# Design review: a minibinder against BnaA09g54690D

The target was the BnaA09g54690D protein from Brassicales.

Target sequence: MAFPETHLHMPIRSISLPSRIHPPSAKFQAALSQLHTCHNSSSSDSQSLQISLLNLSELYHSLHQLNHSLPTAQAEHSLDVSTTLLDSCDAARNLILNLREHLLSLQSALRRKGKSMEVQIKEYFVFRKKIKKETSKLVLGLKKLDSSETTALAVSLFRSLFTFLSTASAMKTNTCTLRFVSKLIGGGGRSSTSIMSELHNLDLVLRSDGDNSKEVKKALEILEERTEGLEAALDSLFKSLVQYRVYLLNILTTHS

Starting binder sequence: MSEKERRKRMRYLVYDTELAQRRAERWKGEDATLEEFEEGLDELERMFDSLLSRVEKLKEKLKQ

Modelled complex:
């Protein structure tokens, strides 16, 4: 046996208030572990982002249920942090919804044999430029947050999400390196690698000359599914953050 | 109560009133199941109770 599992199950410490103190759930521990793993891996594909958003939602849901007393100053700080996180969650959701609207317009134009396709492609790339400007402002707001462990994970995840939305290649200085590595590793695999984001792939096929309708259709179908998953994960996170904020506000109302 | 403290509490009330509206707008609309609708009502009730309690406490402090 290489790794005894008993190290993962800490005993509950409920000496003072046994009826109101619950141990951290296995879901909380698993979510925390996954978020640290994704933070260290630097992956920014849409499936990894979705899983991380759902796990962050679980973390905040668990925090609000732990019912630990917080000092007033810590609760006020967490309240201010939650304002920024909720606004970032709203902003990300709005960007995803607007992106989905453009994806649907491109799909519709493609079905009509491209009569409006040039217009929809132009509007899509205008939108992609607006995302870059907006996400730069949101990332600056996130950098100002002082970091507890949970807040640092949340900030890292939102920065990764905004990077996914804002650039076709997440790492401008590393784009040549990533392409070299992808080619070198590469047996048959460019179409399935996590090195190139799904948005980058769509951008590339939309810019290609010639008839590539099948590639565009496939890229749009993949992104439709993935953006739906991201939207749902953001809604779950928003709900958990709202519930956590209400908990913080109740602490402050009771103590002041 | 200081003017600085009063302004802070008003900012929270304004933000959290808008947040309740944002939460209500995020319902699945016509696609919500009965269970999702009931859960949403419970969540909104918790938010409104929190807002009311904070308004009541602020009014009490202003009488001092």
């Amino acid at each position: 046996m290489a790794f005894p599992e008993t190290h993962l199950h800490m005993p509950i410490r409920s000496i003072s208030l046994p009826s109101r103190i619950h141990p951290p759930s296995a879901k909380f521990q698993a979510a925390l572990s996954q978020l640290h793993t994704c933070h260290n891996s630097s992956s920014s594909d849409s499936q990894s982002l979705q899983i991380s958003l759902l796990n962050l939602s679980e973390l905040y849901h668990s925090l609000h249920q732990l019912n630990h007393s917080l000092p007033t100053a810590q609760a006020e700080h967490s309240l201010d942090v939650s304002t920024t996180l909720l606004d970032s969650c709203d902003a990300a959701r709005n960007l995803i919804l607007n992106l989905r609207e453009h994806l649907l317009s491109l799909q519709s134009a493609l079905r009509r044999k491209g009569k409006s396709m040039e217009v929809q492609i132009k509007e899509y790339f205008v939108f992609r430029k607006k995302i870059k400007k907006e996400t730069s402002k949101l990332v600056l707001g996130l950098k100002k947050l002082d970091s507890s462990e949970t807040t640092a994970l949340a900030v890292s995840l939102f920065r990764s999400l905004f990077t996914f939305l804002s650039t076709a290649s997440a790492m401008k200085t590393n784009t040549c390196t990533l392409r070299f590595v992808s080619k070198l590793i590469g047996g048959g695999g460019r179409s399935s690698t996590s090195i190139m984001s799904e948005l980058h792939n769509l951008d590339l096929v939309l810019r290609s000359d010639g008839d590539n309708s099948k590639e565009v259709k496939k890229a749009l179908e993949i992104l439709e599914e993935r953006t739906e998953g991201l939207e749902a994960a953001l809604d779950s996170l928003f709900k958990s953050l709202v519930q956590y904020r209400v908990y913080l506000l109740n602490i402050l109302t009771t103590h002041s | 109560m200081s003017e600085k403290e009063r302004r802070k509490r008003m900012r929270y009330l304004v933000y959290d009133t808008e947040l309740a509206q944002r939460r209500a707008e995020r319902w699945k609309g016509e696609d919500a199941t009965l269970e999702e609708f009931e859960e949403g009502l419970d969540e909104l009730e918790r938010m409104f109770d929190s807002l009311l309690s904070r308004v009541e406490k602020l009014k009490e402090k202003l009488k001092q």

All structures and binding effects described here were computed, so they are plausible estimates rather than measurements.

## Lys8→Asp/Tyr15→Lys

The first candidate, Lys8→Asp/Tyr15→Lys, was predicted to bind far worse than the starting design, which remained the parent. On the binder's first helix, Lys8 had formed a salt bridge with target Glu76. Tyr15 had packed against target Thr83, Asp87 and Arg245, hydrogen-bonding to Asp87 and the Thr83 backbone. The candidate could not be placed reliably on the target. An acid facing Glu76 and the loss of the aromatic ring were both plausible causes.

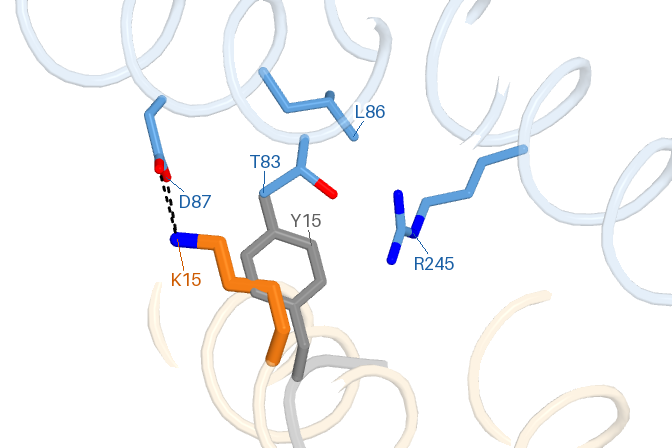
Tyr15→Lys beside target Thr83, Asp87 and Arg245, with the old side chain gray, the new one orange and target residues blue. The close-ups each come from a single predicted structure, whose polar contacts are dashed; some don't hold up in repeat predictions, and the text doesn't count them.

## Tyr12→Arg/Ser53→Pro

Relative to the parent, Tyr12→Arg/Ser53→Pro made the predicted interaction neither stronger nor weaker, and it was not kept. Binder Tyr12 had rested on target Leu79 and hydrogen-bonded to Asp80. Arginine preserved the Leu79 contact and formed salt bridges with Glu76 and Asp80. On the second helix, position 53 only grazed target Thr253 as either serine or proline. Proline can strain a helix, so a gain from one mutation may have masked a cost from the other.

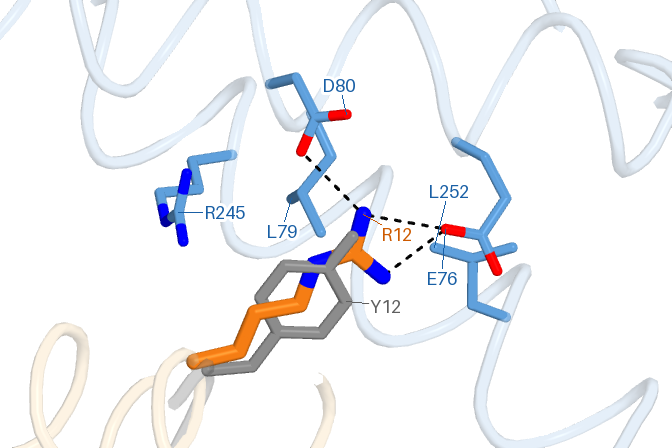
Tyr12→Arg near target Glu76, Leu79 and Asp80.

## Asp16→Val/Arg23→Glu

The Asp16→Val/Arg23→Glu variant was expected to bind far worse and was dropped. Binder Asp16 had packed against target Arg245 and paired with its charge, while Arg23 had lain on Phe238, close to the similarly charged Lys239. No dependable binding arrangement emerged. Glutamate might have relieved the repulsion at position 23, but valine could not replace the salt bridge at 16.

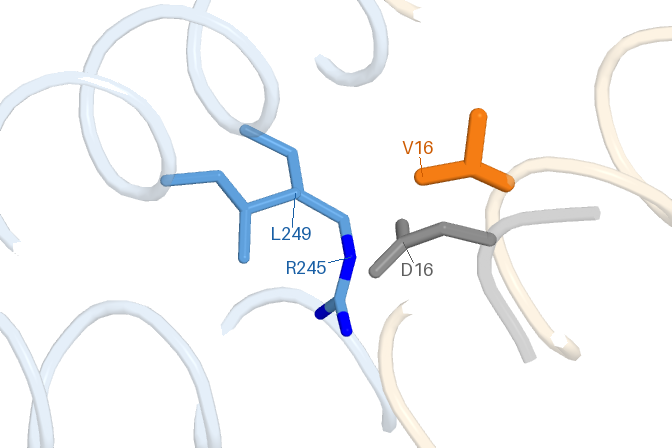
Asp16→Val near target Arg245 and Leu249, with the variant overlaid on the parent's pose.

## Leu19→Phe/Glu39→Ala

For predicted binding, Leu19→Phe/Glu39→Ala was strongly detrimental, and the parent stayed. Binder Leu19 had occupied a hydrophobic patch formed by target Leu86, Phe238 and Val242, and Glu39 on the second helix had made a salt bridge with Lys239. The candidate's position was too uncertain to yield contacts. Phenylalanine may have been too bulky for the patch, although the lost charge pair could also have contributed.

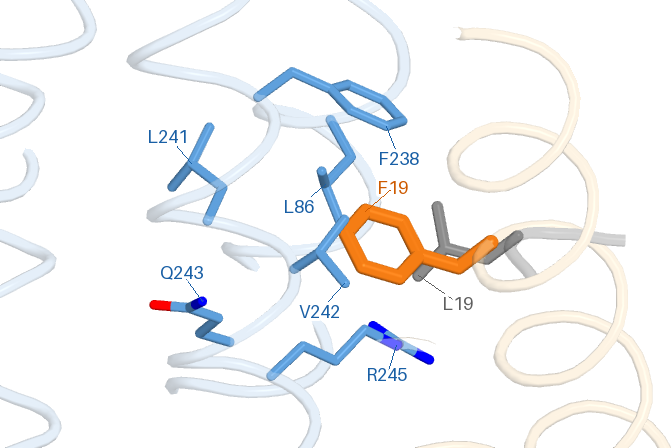
Leu19→Phe among target Leu86, Phe238 and Val242, with the variant superimposed on the parent's pose.

## Arg9→Leu/Tyr15→Glu

The next candidate, Arg9→Leu/Tyr15→Glu, sharply worsened modelled binding and was set aside. Binder Arg9 had hydrogen-bonded to Ser256 at the end of the target chain, and Tyr15 had bridged Thr83, Asp87 and Arg245. The variant found no clear placement. Glutamate at 15 was the likelier problem, since it removed the ring and would put a negative charge beside Asp87.

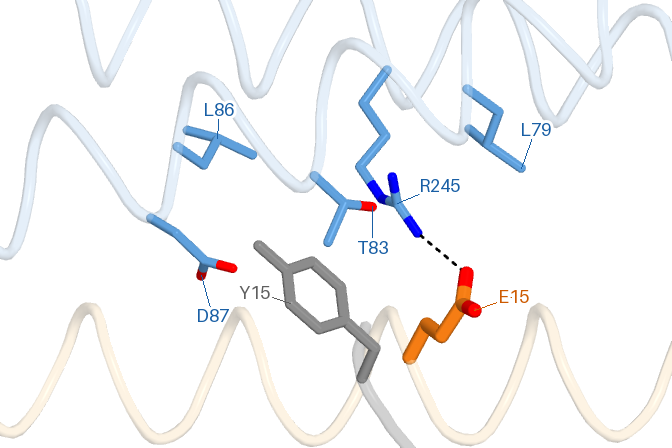
Tyr15→Glu beside target Thr83, Asp87 and Arg245.

## Asp16→Asn/Arg26→Ser

Compared with the parent, Asp16→Asn/Arg26→Ser made the computed interaction much weaker, so neither mutation was retained. Binder Arg26 had formed salt bridges with target Asp90 and Asp235 and packed against Phe238 and the like-charged Arg93. The new complex was poorly defined. Serine was probably too short to span that surface, and asparagine kept the shape of Asp16 without the charge that paired with Arg245.

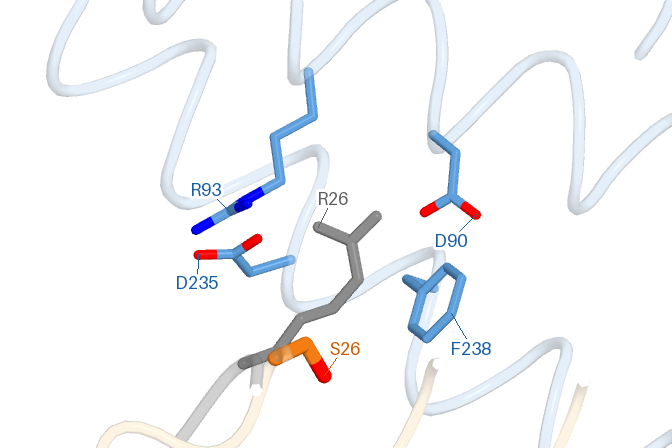
Arg26→Ser near target Asp90, Arg93, Asp235 and Phe238, with the variant placed in the parent's pose.

## Asp16→Tyr/Arg22→Phe

The Asp16→Tyr/Arg22→Phe variant was predicted to bind much less well and was discarded. It put aromatic rings where binder Asp16 had paired with target Arg245 and Arg22 with Asp87 and Asp90. No trustworthy docking resulted. Every replacement of Asp16 had fared badly, suggesting that its charge mattered, though each came with a second mutation.

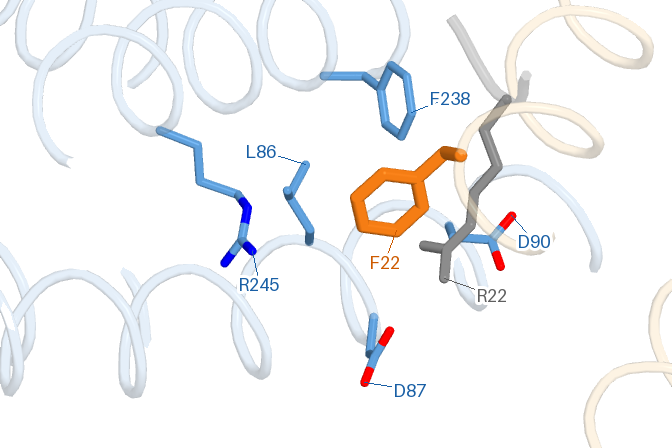
Arg22→Phe near target Asp87, Asp90 and Phe238.

## Lys8→Arg/Arg23→Leu

For modelled binding, Lys8→Arg/Arg23→Leu was beneficial, and this candidate became the parent. Binder Arg8 maintained the salt bridge to target Glu76. Leu23 still packed against Phe238 but no longer held a positive charge near Lys239, a plausible source of the gain, though the mutations were not separated. Elsewhere, binder Arg46 gained a hydrogen bond to Gln243, while the Glu39 salt bridge to Lys239 and the Met47 contact with Val242 disappeared.

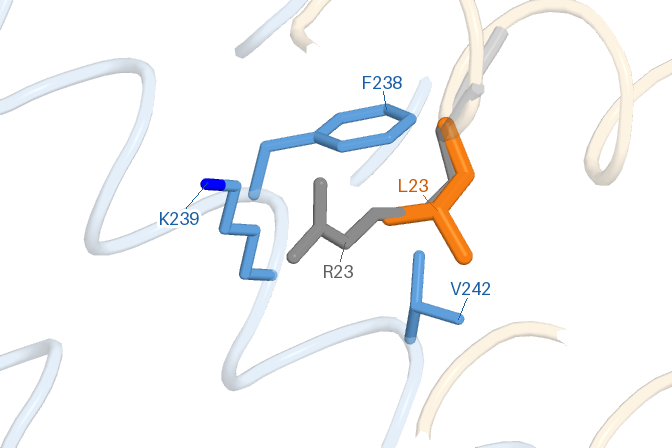
Arg23→Leu beside target Phe238, Lys239 and Val242, with the earlier binder overlaid on the new pose.

## Arg26→Tyr/Glu30→Arg

Arg26→Tyr/Glu30→Arg greatly worsened predicted binding and was not carried forward. Binder Arg26 had paired with target Asp90 and Asp235, whereas Glu30, in the loop between the helices, had made no lasting contact. The candidate could not be positioned with any certainty. A rigid ring may have fitted poorly among the charged side chains around position 26, but the loop mutation could not be excluded.

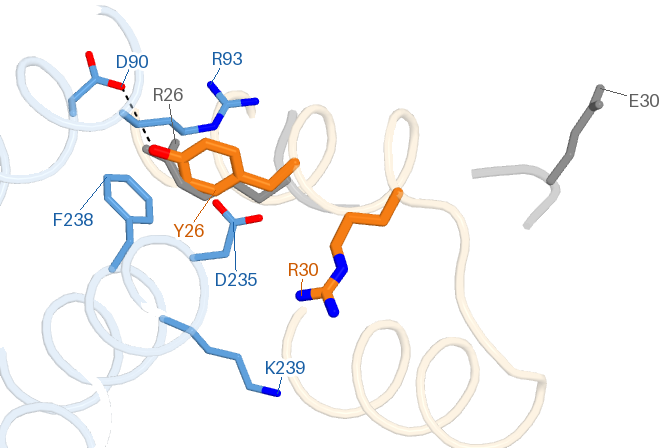
Arg26→Tyr/Glu30→Arg with target Asp90, Arg93, Asp235 and Phe238.

## Glu30→Arg/Glu38→Ile

Relative to the parent, Glu30→Arg/Glu38→Ile left the expected interaction far weaker, and it was rejected. Neither binder position, one in the loop and one on the second helix, touched the target consistently before or after. Hydrogen bonds from binder Arg46 to target Gln243 and from Ser50 to Asn250 were lost, hinting at an indirect effect. The contacts did not explain so large a decline.

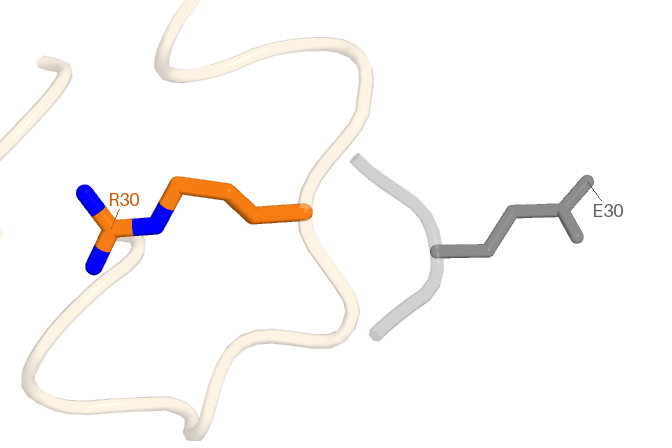
Glu30→Arg, with the earlier binder overlaid on the new pose and no target residue close enough to draw.

## Tyr15→Glu/Arg22→Gln

The Tyr15→Glu/Arg22→Gln variant bound far worse in the prediction, leaving the parent in place. Binder Tyr15 had hydrogen-bonded to target Asp87, and Arg22 had paired with Asp87 and Asp90 while leaning on Phe238. No reliable arrangement was found. Adding an acid and removing a base probably made this face of the binder a poor match for the target's aspartates.

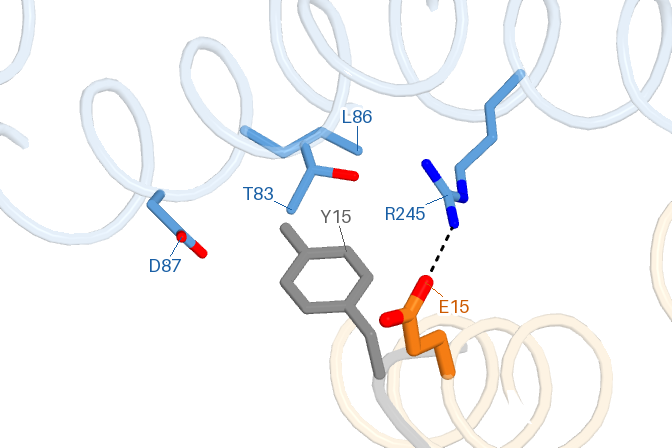
Tyr15→Glu near target Thr83, Leu86, Asp87 and Arg245.

## Tyr15→Lys/Lys61→Gln

For computed binding, Tyr15→Lys/Lys61→Gln was highly detrimental and was not adopted. Binder Lys15 packed on target Thr83 and formed a salt bridge with Asp87, but lost tyrosine's Arg245 contact and its bond to the Thr83 backbone. Binder Leu19 traded Val242 for Arg245, and Met47 regained Val242. Lys61 had only brushed Ser256, and glutamine made no steady contact, so position 15 was the likelier cause. A complementary charge apparently could not substitute for tyrosine.

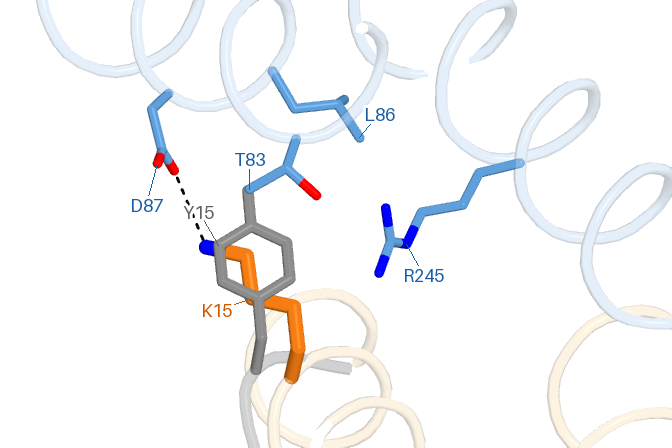
Tyr15→Lys next to target Thr83, Asp87 and Arg245.

## Arg22→Gly/Arg46→Tyr

Arg22→Gly/Arg46→Tyr left predicted binding about the same, and the parent was retained. Binder Gly22 gave up the salt bridges to target Asp87 and Asp90 and scarcely reached Phe238. On the second helix, Tyr46 replaced a hydrogen bond to Gln243 with packing against Gln243 and Val246. Binder Leu23 added contacts with Lys239 and Val242, Glu43 paired with Lys239, and Leu19 lost Val242. Either Arg22 contributed less than its contacts suggested, or the new interactions offset its loss.

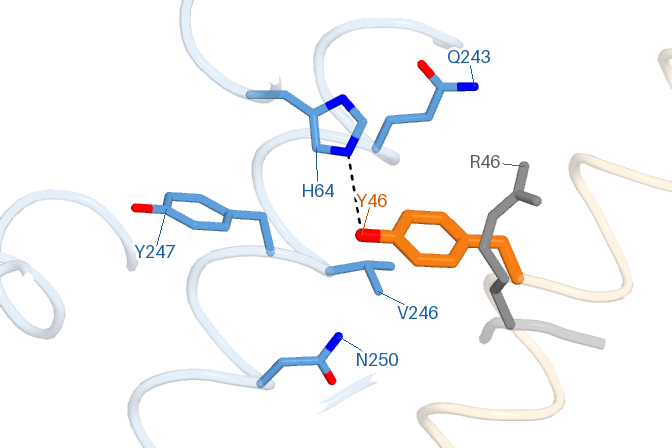
Arg46→Tyr near target Gln243, Val246 and Asn250.

## Glu30→Arg/Glu43→Leu

Against the parent, Glu30→Arg/Glu43→Leu made the modelled interaction stronger, and both mutations were carried forward. Binder Glu43 had packed only on target Gln243, whereas leucine covered Lys239, Val242 and Gln243. Binder Met47 regained Val242, and Arg46 lost its bond to Gln243. Arg30 made only glancing contact with Glu231 and Asp235. Since it had also appeared in two much poorer candidates, the wider nonpolar packing at 43 was the more persuasive explanation, though it was not tested alone.

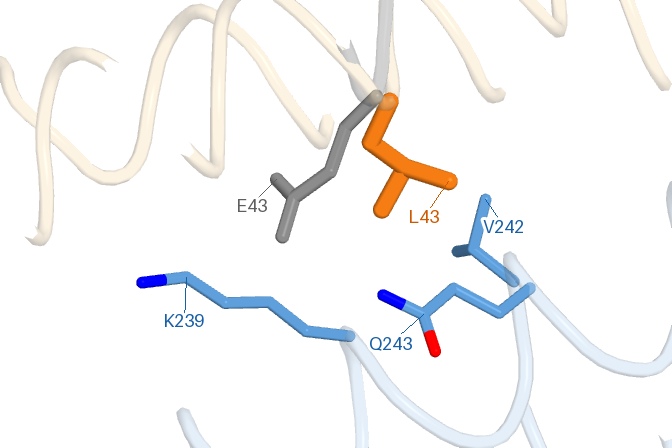
Glu43→Leu against target Lys239, Val242 and Gln243.

## Arg9→Ile/Arg26→Gln

The Arg9→Ile/Arg26→Gln variant was predicted to bind better and became the parent. Binder position 9 had no persistent contact with either side chain. Gln26 surrendered the salt bridges to target Asp90 and Asp235 but removed the like-charge pairing with Arg93. It packed against Arg93 and Asp235 and made backbone-mediated hydrogen bonds with both. Further backbone-mediated bonds linked binder Arg30 to Glu231, Glu36 to Lys239, and Lys57 to Ser256. A neutral, flexible polar residue plausibly suited this mixed-charge site, although Ile9 may also have helped indirectly.

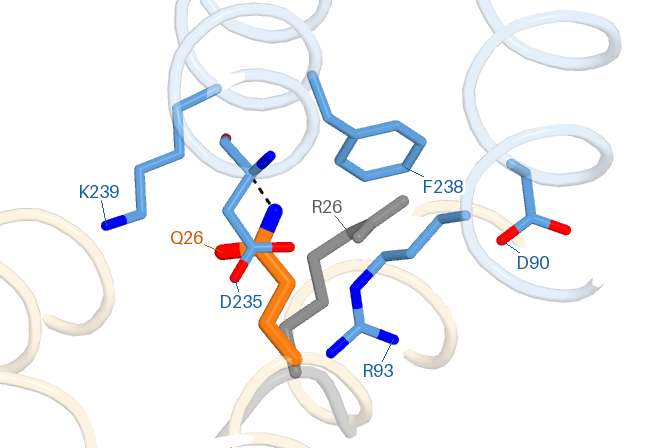
Arg26→Gln among target Asp90, Arg93 and Asp235.

## Ile9→Arg/Tyr15→Trp

For expected binding, Ile9→Arg/Tyr15→Trp was severely detrimental, and it was dropped. The restored binder Arg9 just grazed target Ser256. Trp15 packed on Thr83, Leu86 and Arg245 but lost both of tyrosine's hydrogen bonds. A new bond from binder Tyr12 to Asp80 and added packing of Asp16 on Arg245 did not compensate. An aromatic ring alone seemed insufficient at 15, though the reversal at 9 may have shared the blame.

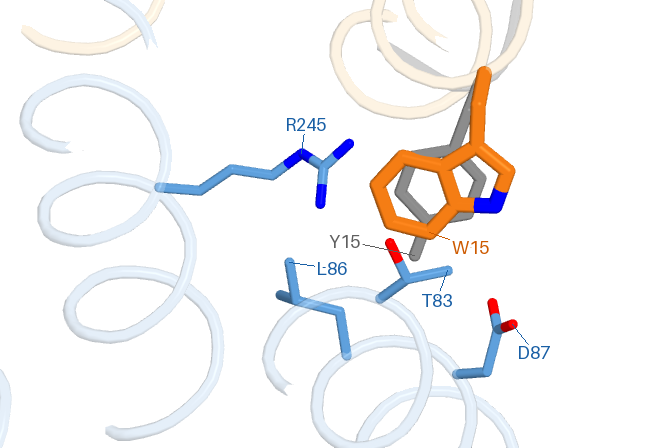
Tyr15→Trp beside target Thr83, Leu86, Asp87 and Arg245.

## Leu23→Arg/Leu43→Glu

Leu23→Arg/Leu43→Glu, which restored two starting residues, worsened predicted binding greatly and was not kept. The binder shifted on the target. Its Arg23 stayed on target Phe238 and paired with Asp90, but approached the like-charged Arg93. Glu43 lost leucine's packing on Lys239, Val242 and Gln243 and hardly touched Phe238. Binder Leu19 also lost Val242, Arg22 lost Phe238, and Gln26 lost its bond to Arg93. The two leucines together had probably helped seat the helices.

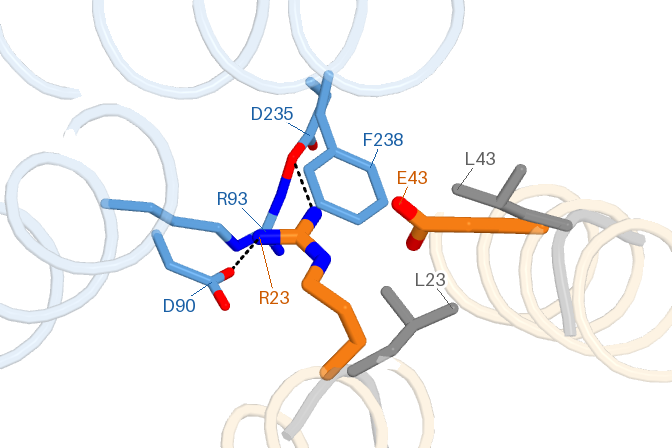
Leu23→Arg/Leu43→Glu with target Asp90, Arg93 and Phe238, the earlier binder overlaid on the new pose.

## Gln26→Lys/Leu43→Lys

Relative to the parent, Gln26→Lys/Leu43→Lys made the computed interaction far weaker, and it was rejected. Binder Gln26 had lain against target Arg93 and Asp235, and Leu43 against Lys239, Val242 and Gln243. The variant had no well-defined placement. Each lysine would have faced a positive target residue, Arg93 or Lys239, so repulsion was a reasonable explanation alongside the loss of leucine's packing.

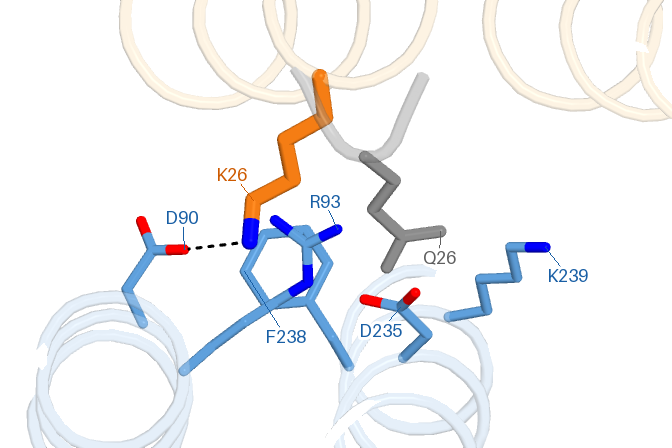
Gln26→Lys near target Asp90, Arg93 and Asp235.

## The resulting design and what the target favored

The best design carried Lys8→Arg/Arg9→Ile/Arg23→Leu/Arg26→Gln/Glu30→Arg/Glu43→Leu. It was predicted to bind far better than the starting design, with a confidently modelled interface.

Final binder sequence: MSEKERRRIMRYLVYDTELAQRLAEQWKGRDATLEEFEEGLDLLERMFDSLLSRVEKLKEKLKQ

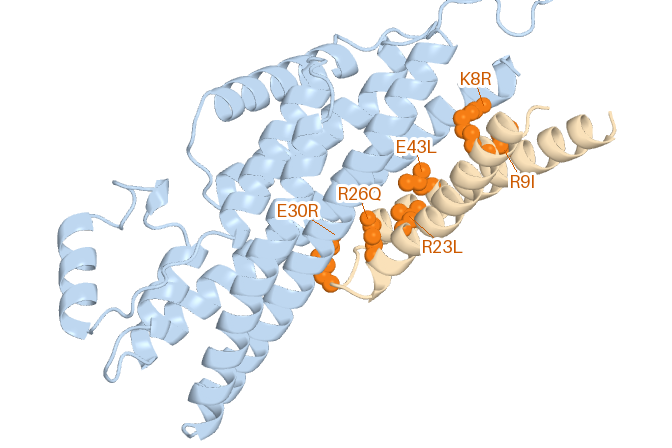
The whole final complex, with the target pale blue, the binder pale orange and side chains that differ from the start shown as orange spheres.

The predictions favored a nonpolar center, with binder Leu19, Leu23, Leu43 and Met47 covering target Leu86, Phe238 and Val242. Beside it, they favored tyrosine at 15, for both packing and hydrogen bonds at Thr83 and Asp87, and aspartate at 16 opposite Arg245. Position 26 did best with neutral glutamine between target Arg93 and Asp235.

Toward the edges, the favored design paired binder Arg8 with target Glu76 and Arg30 with Asp235, while Arg54 and Lys57 contacted the target's end around Thr253 and Ser256. Binder Arg22 paired with Asp87 and Asp90, but its replacement was tolerated alongside Tyr46. Position 12 accepted tyrosine or arginine against Leu79.

Because mutations always came in pairs, preferences at single positions remained inferences. With that limit, the predictions argued against replacing Tyr15 or Asp16, enlarging Leu19, putting serine, tyrosine or lysine at 26, and returning charge to 23 and 43. They favored close packing and neutral side chains near target Arg93 and Lys239 over simply adding salt bridges.